The antibody Fv covers a patch of a Pseudomonas antibiotic biosynthesis monooxygenase where a helix runs through a short loop into a strand, with another loop and helix alongside. The patch mixes hydrophobic side chains with polar and charged ones.

Target sequence: MNTYALEKVVLIHTRECFSWTCARLMQESVAQLENAIGCMRCQLETVEPRVGHWAIHCAWNSIDAMRASLEHVFQPAFDALIAQDALLSIQVCEANSAGAAHGVR

Starting Fv: VH: EVQLVESGGGLVQPGGSLRLSCAASGFTSDLDLMNWVRQAPGKGLEWVGQIIEALQTTTTHYAESVKGRFTISRDDSKNSLYLQMNSLKTEDTAVYYCARRAFDPEGTFYWGQGTTVTVSS VL: DIVMTQTPLSLSVTPGQPASISCKSSQSVVTEFGITLLNWVLQKPGQSPQRLIYEVSKRDSGVPDRFSGSGSGTDFTLKISRVEAEDVGVYYCMQTLKGLTFGQGTKLEIK

A model of the two together, with the target as the first chain:
């Protein structure tokens, strides 16, 4: 199979509340992505949980797999954070632009 | 500066349809929560529904009184929110406001000036 | 559905005197993060609504400190320490946990 890896970092900024609910939701999202068709890898990087900064590093084998993940995994997670009044911002970055250490994944 | 401008209100007969628009300007976020709220003459505020956009995907929620009759949508290329109203009833007569909840720590609300819908024979 | 119940529905107040508005929710409006999503909204005559208070007691920017919110559980109160002529309008409590739900409104008038 000739596969391009689409490597993205999903940057998530939540309010500075540090309940297990926020951490659990992020971990559940990663677990779903690890089982999603076309997701090659997915890792939660907790940048600074006390200030509500989260990064999810993902690689997909196609644009369609990435869009399916955004629609079926990320959107329900964002809806849950929004219902809790916990979400401040989201951004999808290229792995290079999120940091030099991530540019070769 | 955030500005919200509703349009499309008017007079319609019971059972009819009408589409309201809300043009948004000054928005710079890929994350958005927009609401429709209505106010019947001499009455209080009543939520109609909301649309949430995150990373080009959307989710909608509706008040029970309008489910199945009203549909909220948006066109990101025009920064516009729509309310499609079908099977209109006289009790749908109201001023319709669009309202945007900002994703800042305060959850700031921005309101339009409203557009009037009258449903009568 | 969360029902918000306000009392009184109408107030007539002499300028300079205090006013108090009560709001009860039919169920908790507290998120899993411990945030209470109870707000107070004012609609002045002929104007669009504007929020005054969020998270029970936090004032929005530009709101005078004569406005204060308090409460816990399902019982909440908005107080105006000294009513001024510009305070006339209809006051609504509003929850934002499950959609938006408004109380019936309390019309504040000057005697």
């Amino acid at each position: 199979m000739n596969t391009y890896a689409l490597e993205k970092v999903v940057l998530i900024h939540t309010r500075e509340c540090f309940s297990w609910t926020c951490a659990r939701l992020m971990q559940e999202s990663v677990a779903q992505l690890e089982n999603a068709i076309g997701c090659m890898r997915c890792q939660l990087e907790t940048v600074e949980p006390r200030v509500g900064h989260w990064a999810i590093h993902c690689a997909w084998n196609s644009i369609d797999a990435m869009r399916a993940s955004l629609e079926h995994v990320f959107q329900p997670a964002f809806d849950a954070l929004i219902a809790q009044d916990a979400l401040l911002s989201i951004q999808v970055c290229e792995a290079n632009s999120a940091g030099a250490a991530h540019g070769v994944r | 500066e955030v500005q919200l401008v509703e349009s499309g209100g008017g007079l319609v007969q019971p059972g009819g349809s009408l589409r309201l628009s809300c043009a948004a300007s000054g928005f710079t976020s890929d994350l958005d929560l927009m609401n429709w709220v209505r106010q019947a003459p001499g009455k209080g505020l009543e939520w109609v529904g909301q649309i949430i956009e995150a990373l080009q995907t959307t989710t909608t929620h509706y008040a029970e009184s309008v489910k199945g009759r009203f549909t909220i949508s948006r066109d990101d290329s025009k920064n516009s929110l729509y309310l499609q109203m079908n099977s209109l009833k006289t009790e749908d007569t109201a001023v319709y406001y669009c309202a945007r909840r900002a994703f800042d720590p305060e959850g700031t609300f921005y309101w339009g000036q409203g557009t009037t819908v009258t449903v009568s024979s | 559905d969360i029902v918000m119940t306000q009392t009184p529905l109408s107030l007539s107040v002499t300028p300079g005197q205090p006013a108090s508005i009560s709001c009860k929710s039919s169920q908790s409006v507290v998120t899993e993060f411990g945030i209470t999503l109870l707000n107070w909204v004012l609609q002045k005559p002929g104007q669009s609504p504007q929020r005054l208070i969020y998270e029970v007691s936090k004032r929005d920017s530009g709101v005078p400190d004569r406005f204060s919110g308090s409460g816990s559980g399902t019982d909440f109160t908005l107080k105006i320490s000294r009513v001024e002529a510009e305070d006339v309008g209809v006051y609504y409590c509003m929850q934002t946990l499950k959609g938006l739900t408004f109380g019936q409104g309390t019309k504040l008038e000057i005697k």

All structures and binding effects here come from a computer model, and none is measured. Binder residues carry H: for the heavy chain or L: for the light chain, target residues have no prefix, and numbering is sequential along each chain. Each mutant is built on the running best and compared with it, beginning with the starting Fv.

L:L37K puts a lysine in CDR-L1, where the leucine rests against Asp85. Predicted binding is far weaker, and the model cannot place the mutant reliably. A lysine might seem to suit an aspartate, but the site probably depends on leucine's compact, nonpolar shape.

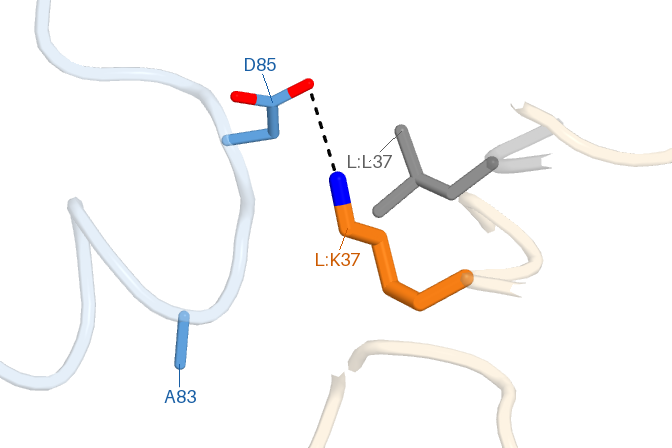
L:L37K near Ala83 and Asp85, with the old side chain gray, the new one orange and target residues blue. Only one of the repeated predictions is pictured each time, with dashes for its possible hydrogen bonds; the description keeps to bonds found in a majority of the models.

H:L31W and H:R101L come together. H:Leu31 in CDR-H1 lies against Leu87, Ser89 and Ile90, while H:Arg101 in CDR-H3 forms a salt bridge with Asp85. Computed binding goes down, and no dependable complex emerges. Crowding by tryptophan, loss of the charge pair, or both could be responsible.

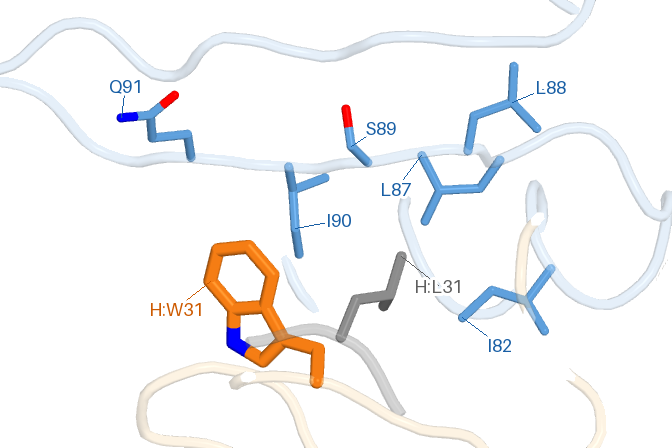
H:L31W laid onto the earlier design's pose, beside Leu87, Ser89 and Ile90.

H:L33H changes a CDR-H1 leucine that only grazes Ile82. The mutant is predicted to bind much worse, and its placement is uncertain. So slight a contact does not explain the loss; perhaps the leucine supports the binder's own loops in a way that polar histidine cannot.

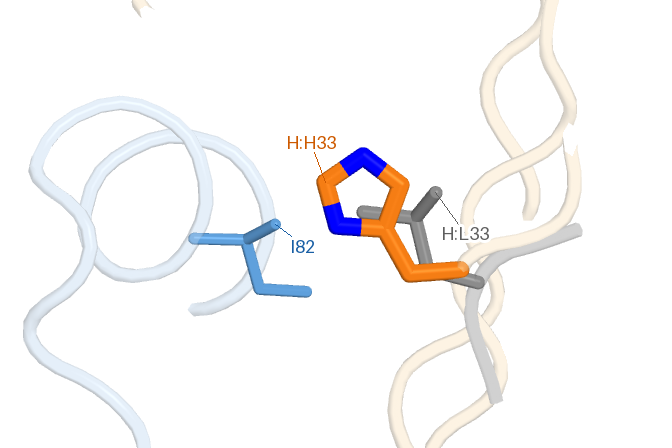
H:L33H overlaid on the earlier design's pose, next to Ile82.

H:L31I swaps the leucine on Leu87, Ser89 and Ile90 for its isomer. The mutation is predicted to be harmful, leaving no trustworthy pose to inspect. Hydrophobicity hardly changes, so branching closer to the backbone may fit poorly against the target's strand.

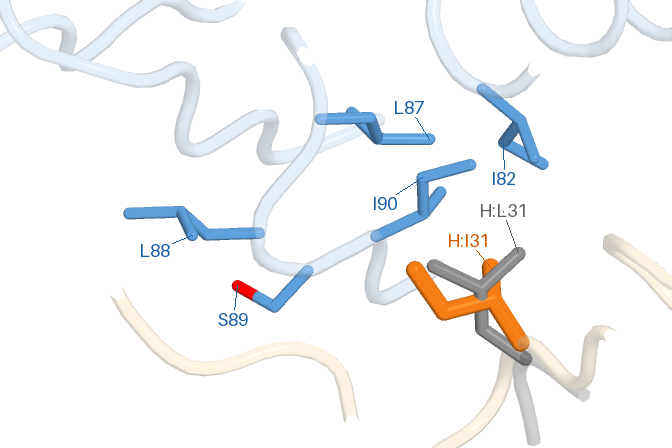
H:L31I with Leu87, Ser89 and Ile90.

L:I35S replaces a CDR-L1 isoleucine that leans on Arg15. Computed binding stays about the same, and the starting Fv remains the running best. The serine makes no lasting contact with the target, which suggests that the isoleucine's packing contributes little.

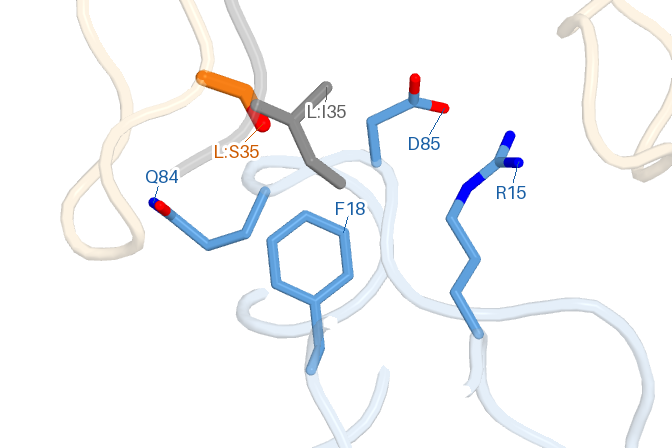
L:I35S near Arg15 and Phe18.

The next mutant combines H:G107R with L:I35S. H:Gly107 in CDR-H3 has no consistent target contact, and L:Ile35 touches Arg15. The pair is predicted to bind better and becomes the running best. H:Arg107 forms a salt bridge with Asp85 and lies against both it and Arg15, despite sharing the latter's charge. L:Ser35 just brushes Arg15 and Phe18, and L:Phe33 gains a backbone hydrogen bond to Gln84. Since the serine alone makes little difference, the arginine probably supplies the gain, though it may need the room the serine leaves.

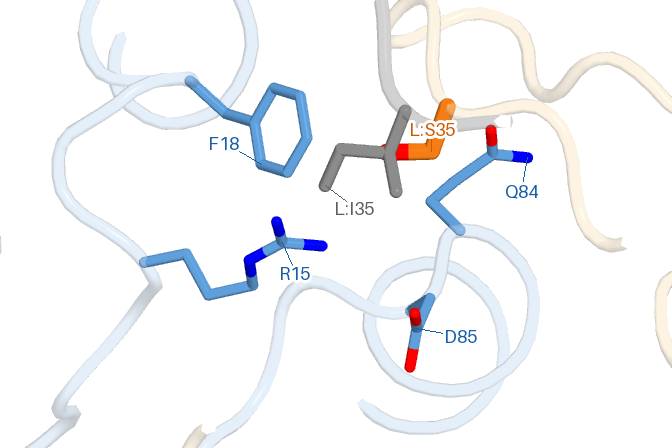
L:I35S in the double mutant, with Arg15, Phe18, Gln84 and Asp85.

L:E32D shortens a CDR-L1 glutamate that has a backbone hydrogen bond to Gln84. The change is predicted to be harmless, but brings no clear gain and is not kept. Aspartate retains the bond and also rests on Gln84. A main-chain interaction plausibly cares little about side-chain length.

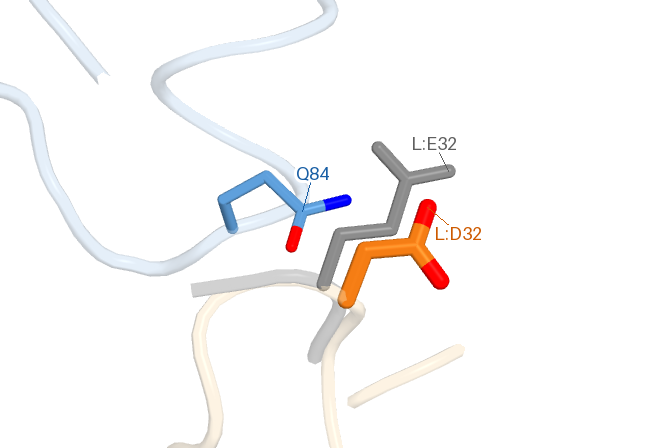
L:E32D beside Gln84.

H:R107K exchanges the arginine that pairs with Asp85 and lies along Arg15 for another cation. Predicted binding is weaker. Lysine keeps the salt bridge and stays near the charge of Arg15 but no longer packs against it, and H:Phe103 loses touch with Leu88. Charge alone seems insufficient, and arginine's flat guanidinium group may provide packing that an amine cannot.

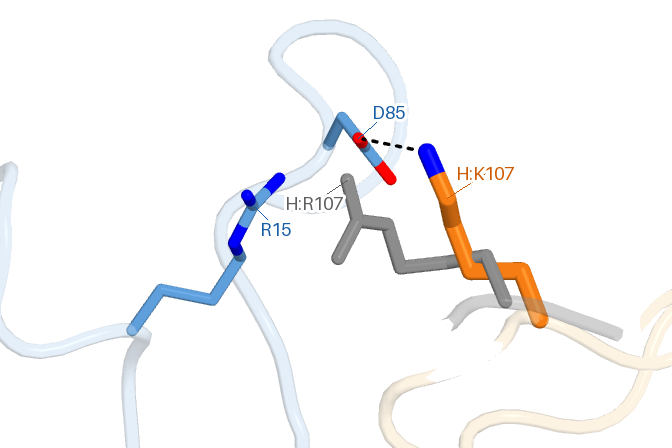
H:R107K with Arg15 and Asp85.

H:I52V trims a CDR-H2 isoleucine that touches Ile82, while L:E32G removes the side chain of the residue bonded through the backbone to Gln84. This mutant is expected to be a weaker binder. Both contacts survive, so they do not account for the result. Looser packing by valine or a more flexible CDR-L1 is possible, but the effects cannot be separated.

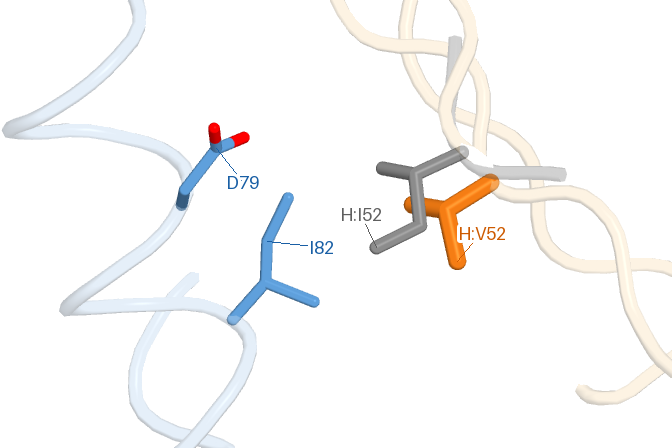
H:I52V near Asp79 and Ile82.

L:L37Y places an aromatic ring where leucine meets Asp85. Computed binding goes down sharply, and the model settles on no clear arrangement. Taken with the lysine result, this suggests a snug site that accepts neither extra bulk nor a long, charged chain.

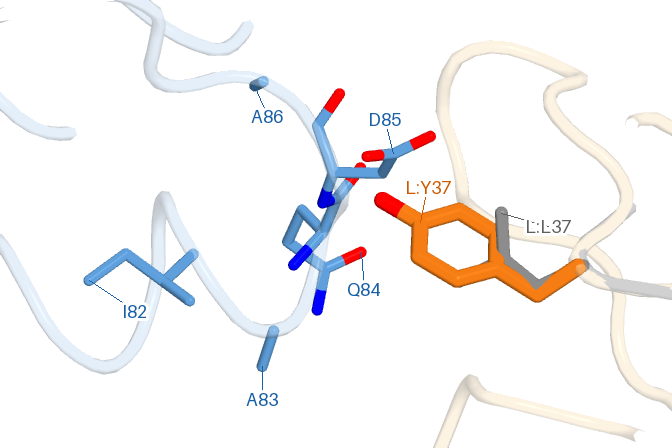
L:L37Y superposed on the earlier design's pose, along the target stretch from Ile82 to Ala86.

H:L31P introduces proline in place of the leucine covering Leu87, Ser89 and Ile90. The mutant is predicted to bind worse. Proline reaches Leu87 and Ser89 but not Ile90, and L:Phe33 loses its backbone hydrogen bond to Gln84. Leucine's particular shape again appears to matter, and proline may also constrain the loop.

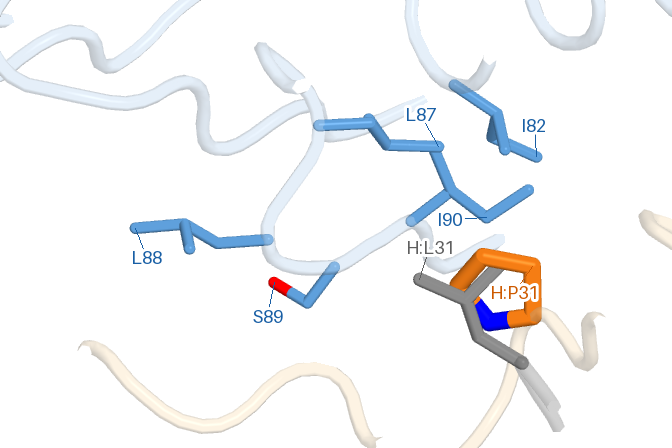
H:L31P facing Leu87, Ser89 and Ile90.

H:F103M is paired with L:E32N. H:Phe103 in CDR-H3 sits on Ile82 and Leu88, and L:Glu32 has its backbone bond to Gln84. Predicted binding is much weaker, with no reliable view of the new contacts. Losing a rigid ring from a hydrophobic patch is a plausible cause, but the lost light-chain charge could also matter.

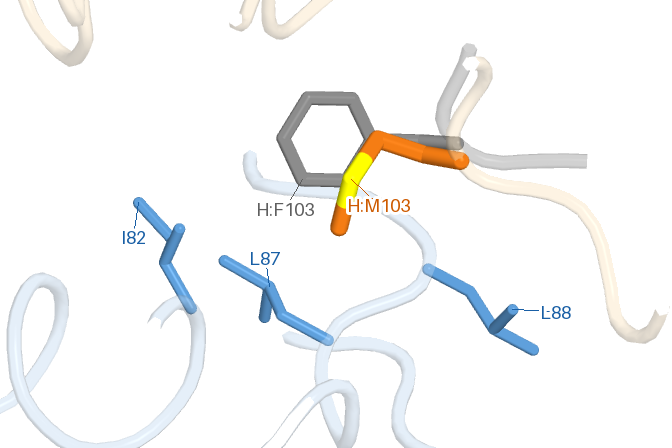
H:F103M with Ile82, Leu87 and Leu88.

L:F33M and L:L37R both alter CDR-L1. L:Phe33 nestles among Phe18, Thr21, Cys22, Gln84 and Ala86, with a backbone bond to Gln84, and L:Leu37 touches Asp85. Together the mutations are predicted to be very harmful, and the binding geometry is unresolved. The earlier losses at L:Leu37 make the arginine suspect, so the cost of the methionine remains unknown.

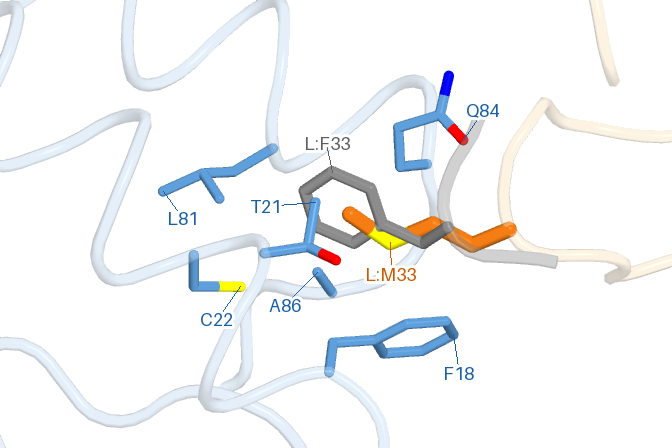
L:F33M among Phe18, Thr21, Cys22, Leu81, Gln84 and Ala86.

H:T59F replaces a CDR-H2 threonine that hydrogen-bonds to Asp79. The result is expected to be a far weaker binder, and it cannot be positioned with confidence. Phenylalanine has no hydroxyl to offer and probably forces a large nonpolar ring against the carboxylate.

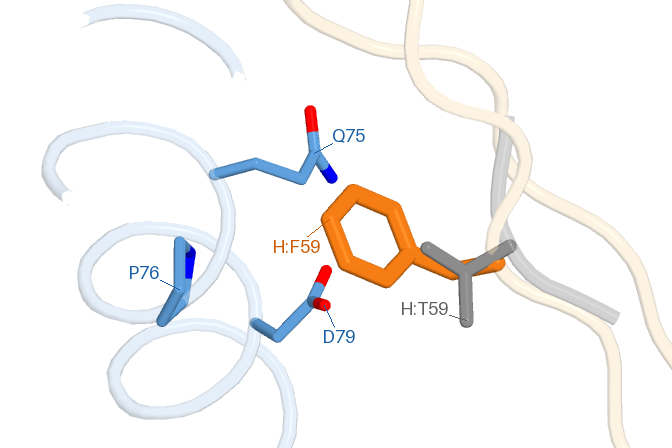
H:T59F laid onto the earlier design's pose, near Gln75, Pro76 and Asp79.

H:L55Y changes the CDR-H2 leucine lying on Phe78, Ile90 and Val92. Computed binding goes up, and the mutant becomes the running best. Tyrosine keeps Val92 and reaches Leu70, giving up Phe78 and Ile90. Nearby, H:Thr57 now touches Leu70 and H:Thr58 gains a backbone hydrogen bond to Gln75. The ring may span this hydrophobic area better while drawing the loop toward the helix.

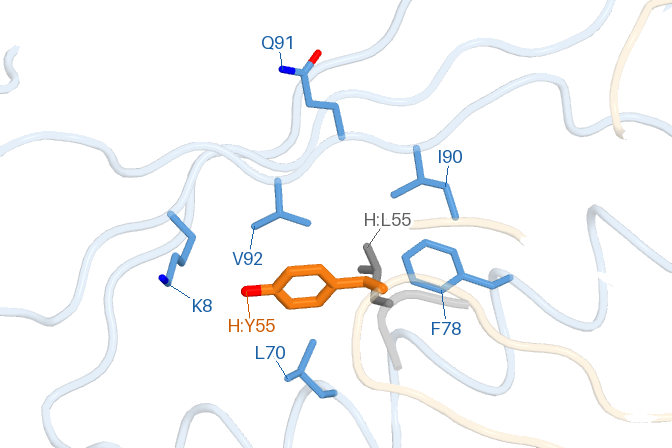
H:L55Y with Leu70, Phe78, Ile90 and Val92.

H:Y55I comes with the reversion L:S35I. The tyrosine contacts Leu70 and Val92, whereas the serine only skims Arg15 and Phe18. This mutant is predicted to bind far worse. Yet H:Ile55 touches Leu70, Phe78, Ile90 and Val92, and L:Ile35 meets Phe18. H:Thr57 gains packing with Glu71 and a hydrogen bond to Gln75, and L:Glu32 forms a salt bridge with Arg24. Against that, H:Thr58 loses its bond to Gln75 and H:Phe103 leaves Leu88. These contacts do not readily explain so large a drop. Loss of the aromatic ring is a reasonable guess, although neither mutation is isolated here.

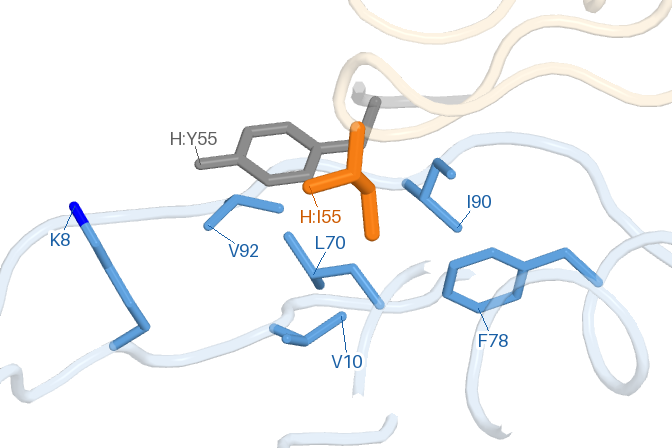
H:Y55I amid Leu70, Phe78, Ile90 and Val92.

H:Y55D substitutes aspartate for the tyrosine on Leu70 and Val92. Computed binding falls steeply, and no credible pose results. A short, charged side chain would likely pay heavily for shedding water against this nonpolar surface.

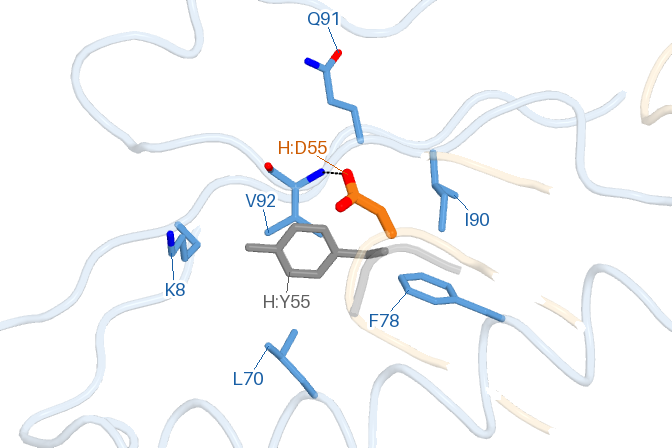
H:Y55D near Lys8, Leu70, Phe78, Ile90 and Val92.

H:Y55F removes only the hydroxyl from the same tyrosine, which rests on Leu70 and Val92. Predicted binding is stronger, and the mutation is kept. Phenylalanine holds those contacts and adds Gln75, Phe78 and Ile90. Gln75 gains backbone hydrogen bonds with H:Ala54 and H:Gln56 and a hydrogen bond with H:Thr57, while losing the one with H:Thr58. H:Ala54 also leaves Phe78, and H:Thr57 leaves Leu70. Without its polar tip, the ring probably settles more fully into the hydrophobic patch and lets the loop close around Gln75.

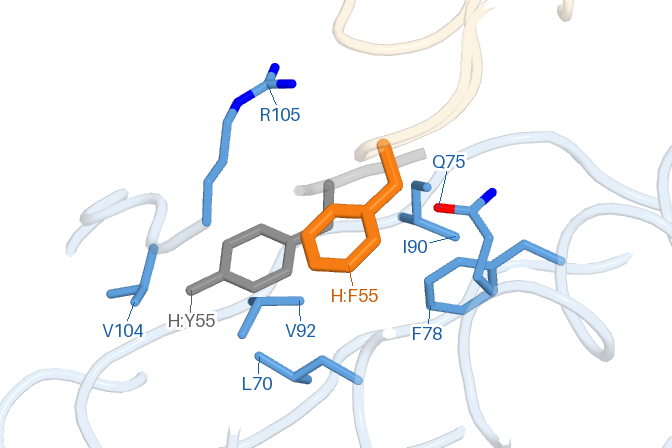
H:Y55F with Leu70, Gln75, Phe78, Ile90 and Val92.

This mutant is the best overall. It differs from the starting Fv by H:L55F, H:G107R and L:I35S, is predicted to bind far better, and has a confidently modelled interface.

Final Fv: VH: EVQLVESGGGLVQPGGSLRLSCAASGFTSDLDLMNWVRQAPGKGLEWVGQIIEAFQTTTTHYAESVKGRFTISRDDSKNSLYLQMNSLKTEDTAVYYCARRAFDPERTFYWGQGTTVTVSS VL: DIVMTQTPLSLSVTPGQPASISCKSSQSVVTEFGSTLLNWVLQKPGQSPQRLIYEVSKRDSGVPDRFSGSGSGTDFTLKISRVEAEDVGVYYCMQTLKGLTFGQGTKLEIK

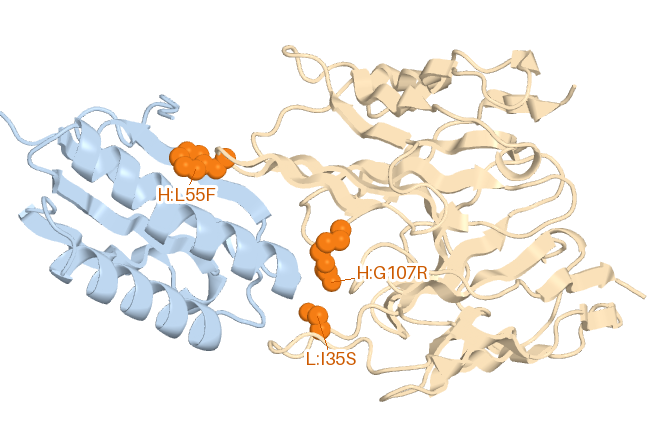
The whole final complex, with the target pale blue, the binder pale orange and side chains that differ from the start as orange spheres.

The predictions favor a binder that covers the target's helix and strand with well-fitted hydrophobic side chains. H:Phe55 is the preferred choice for the patch around Leu70, Phe78, Ile90 and Val92, ahead of tyrosine and then leucine. H:Leu31 suits Leu87, Ser89 and Ile90 better than isoleucine or proline does. H:Ile52 and H:Phe103 cover Ile82 and seem worth keeping, although the evidence comes only from double mutants. H:Leu33 is favored over histidine despite its marginal contact.

Among the polar contacts, the predictions favor H:Arg107 over lysine at Asp85 and Arg15, alongside the salt bridges from H:Arg101 to Asp85 and from L:Glu55 to Arg15. They also favor a CDR-H2 that hydrogen-bonds to Gln75 and retains the small, polar H:Thr59. In CDR-L1, compact L:Leu37 is preferred beside Asp85, and L:Phe33 covers the area around Phe18 and Gln84, though its ring is never tested alone. There is more freedom at L:Glu32, which tolerates aspartate, and at L:Ser35, where a small side chain is enough. The changes to avoid are a negative charge in place of H:Phe55, a large ring in place of H:Thr59, and a bulky or positively charged replacement for L:Leu37, however inviting the nearby Asp85 looks.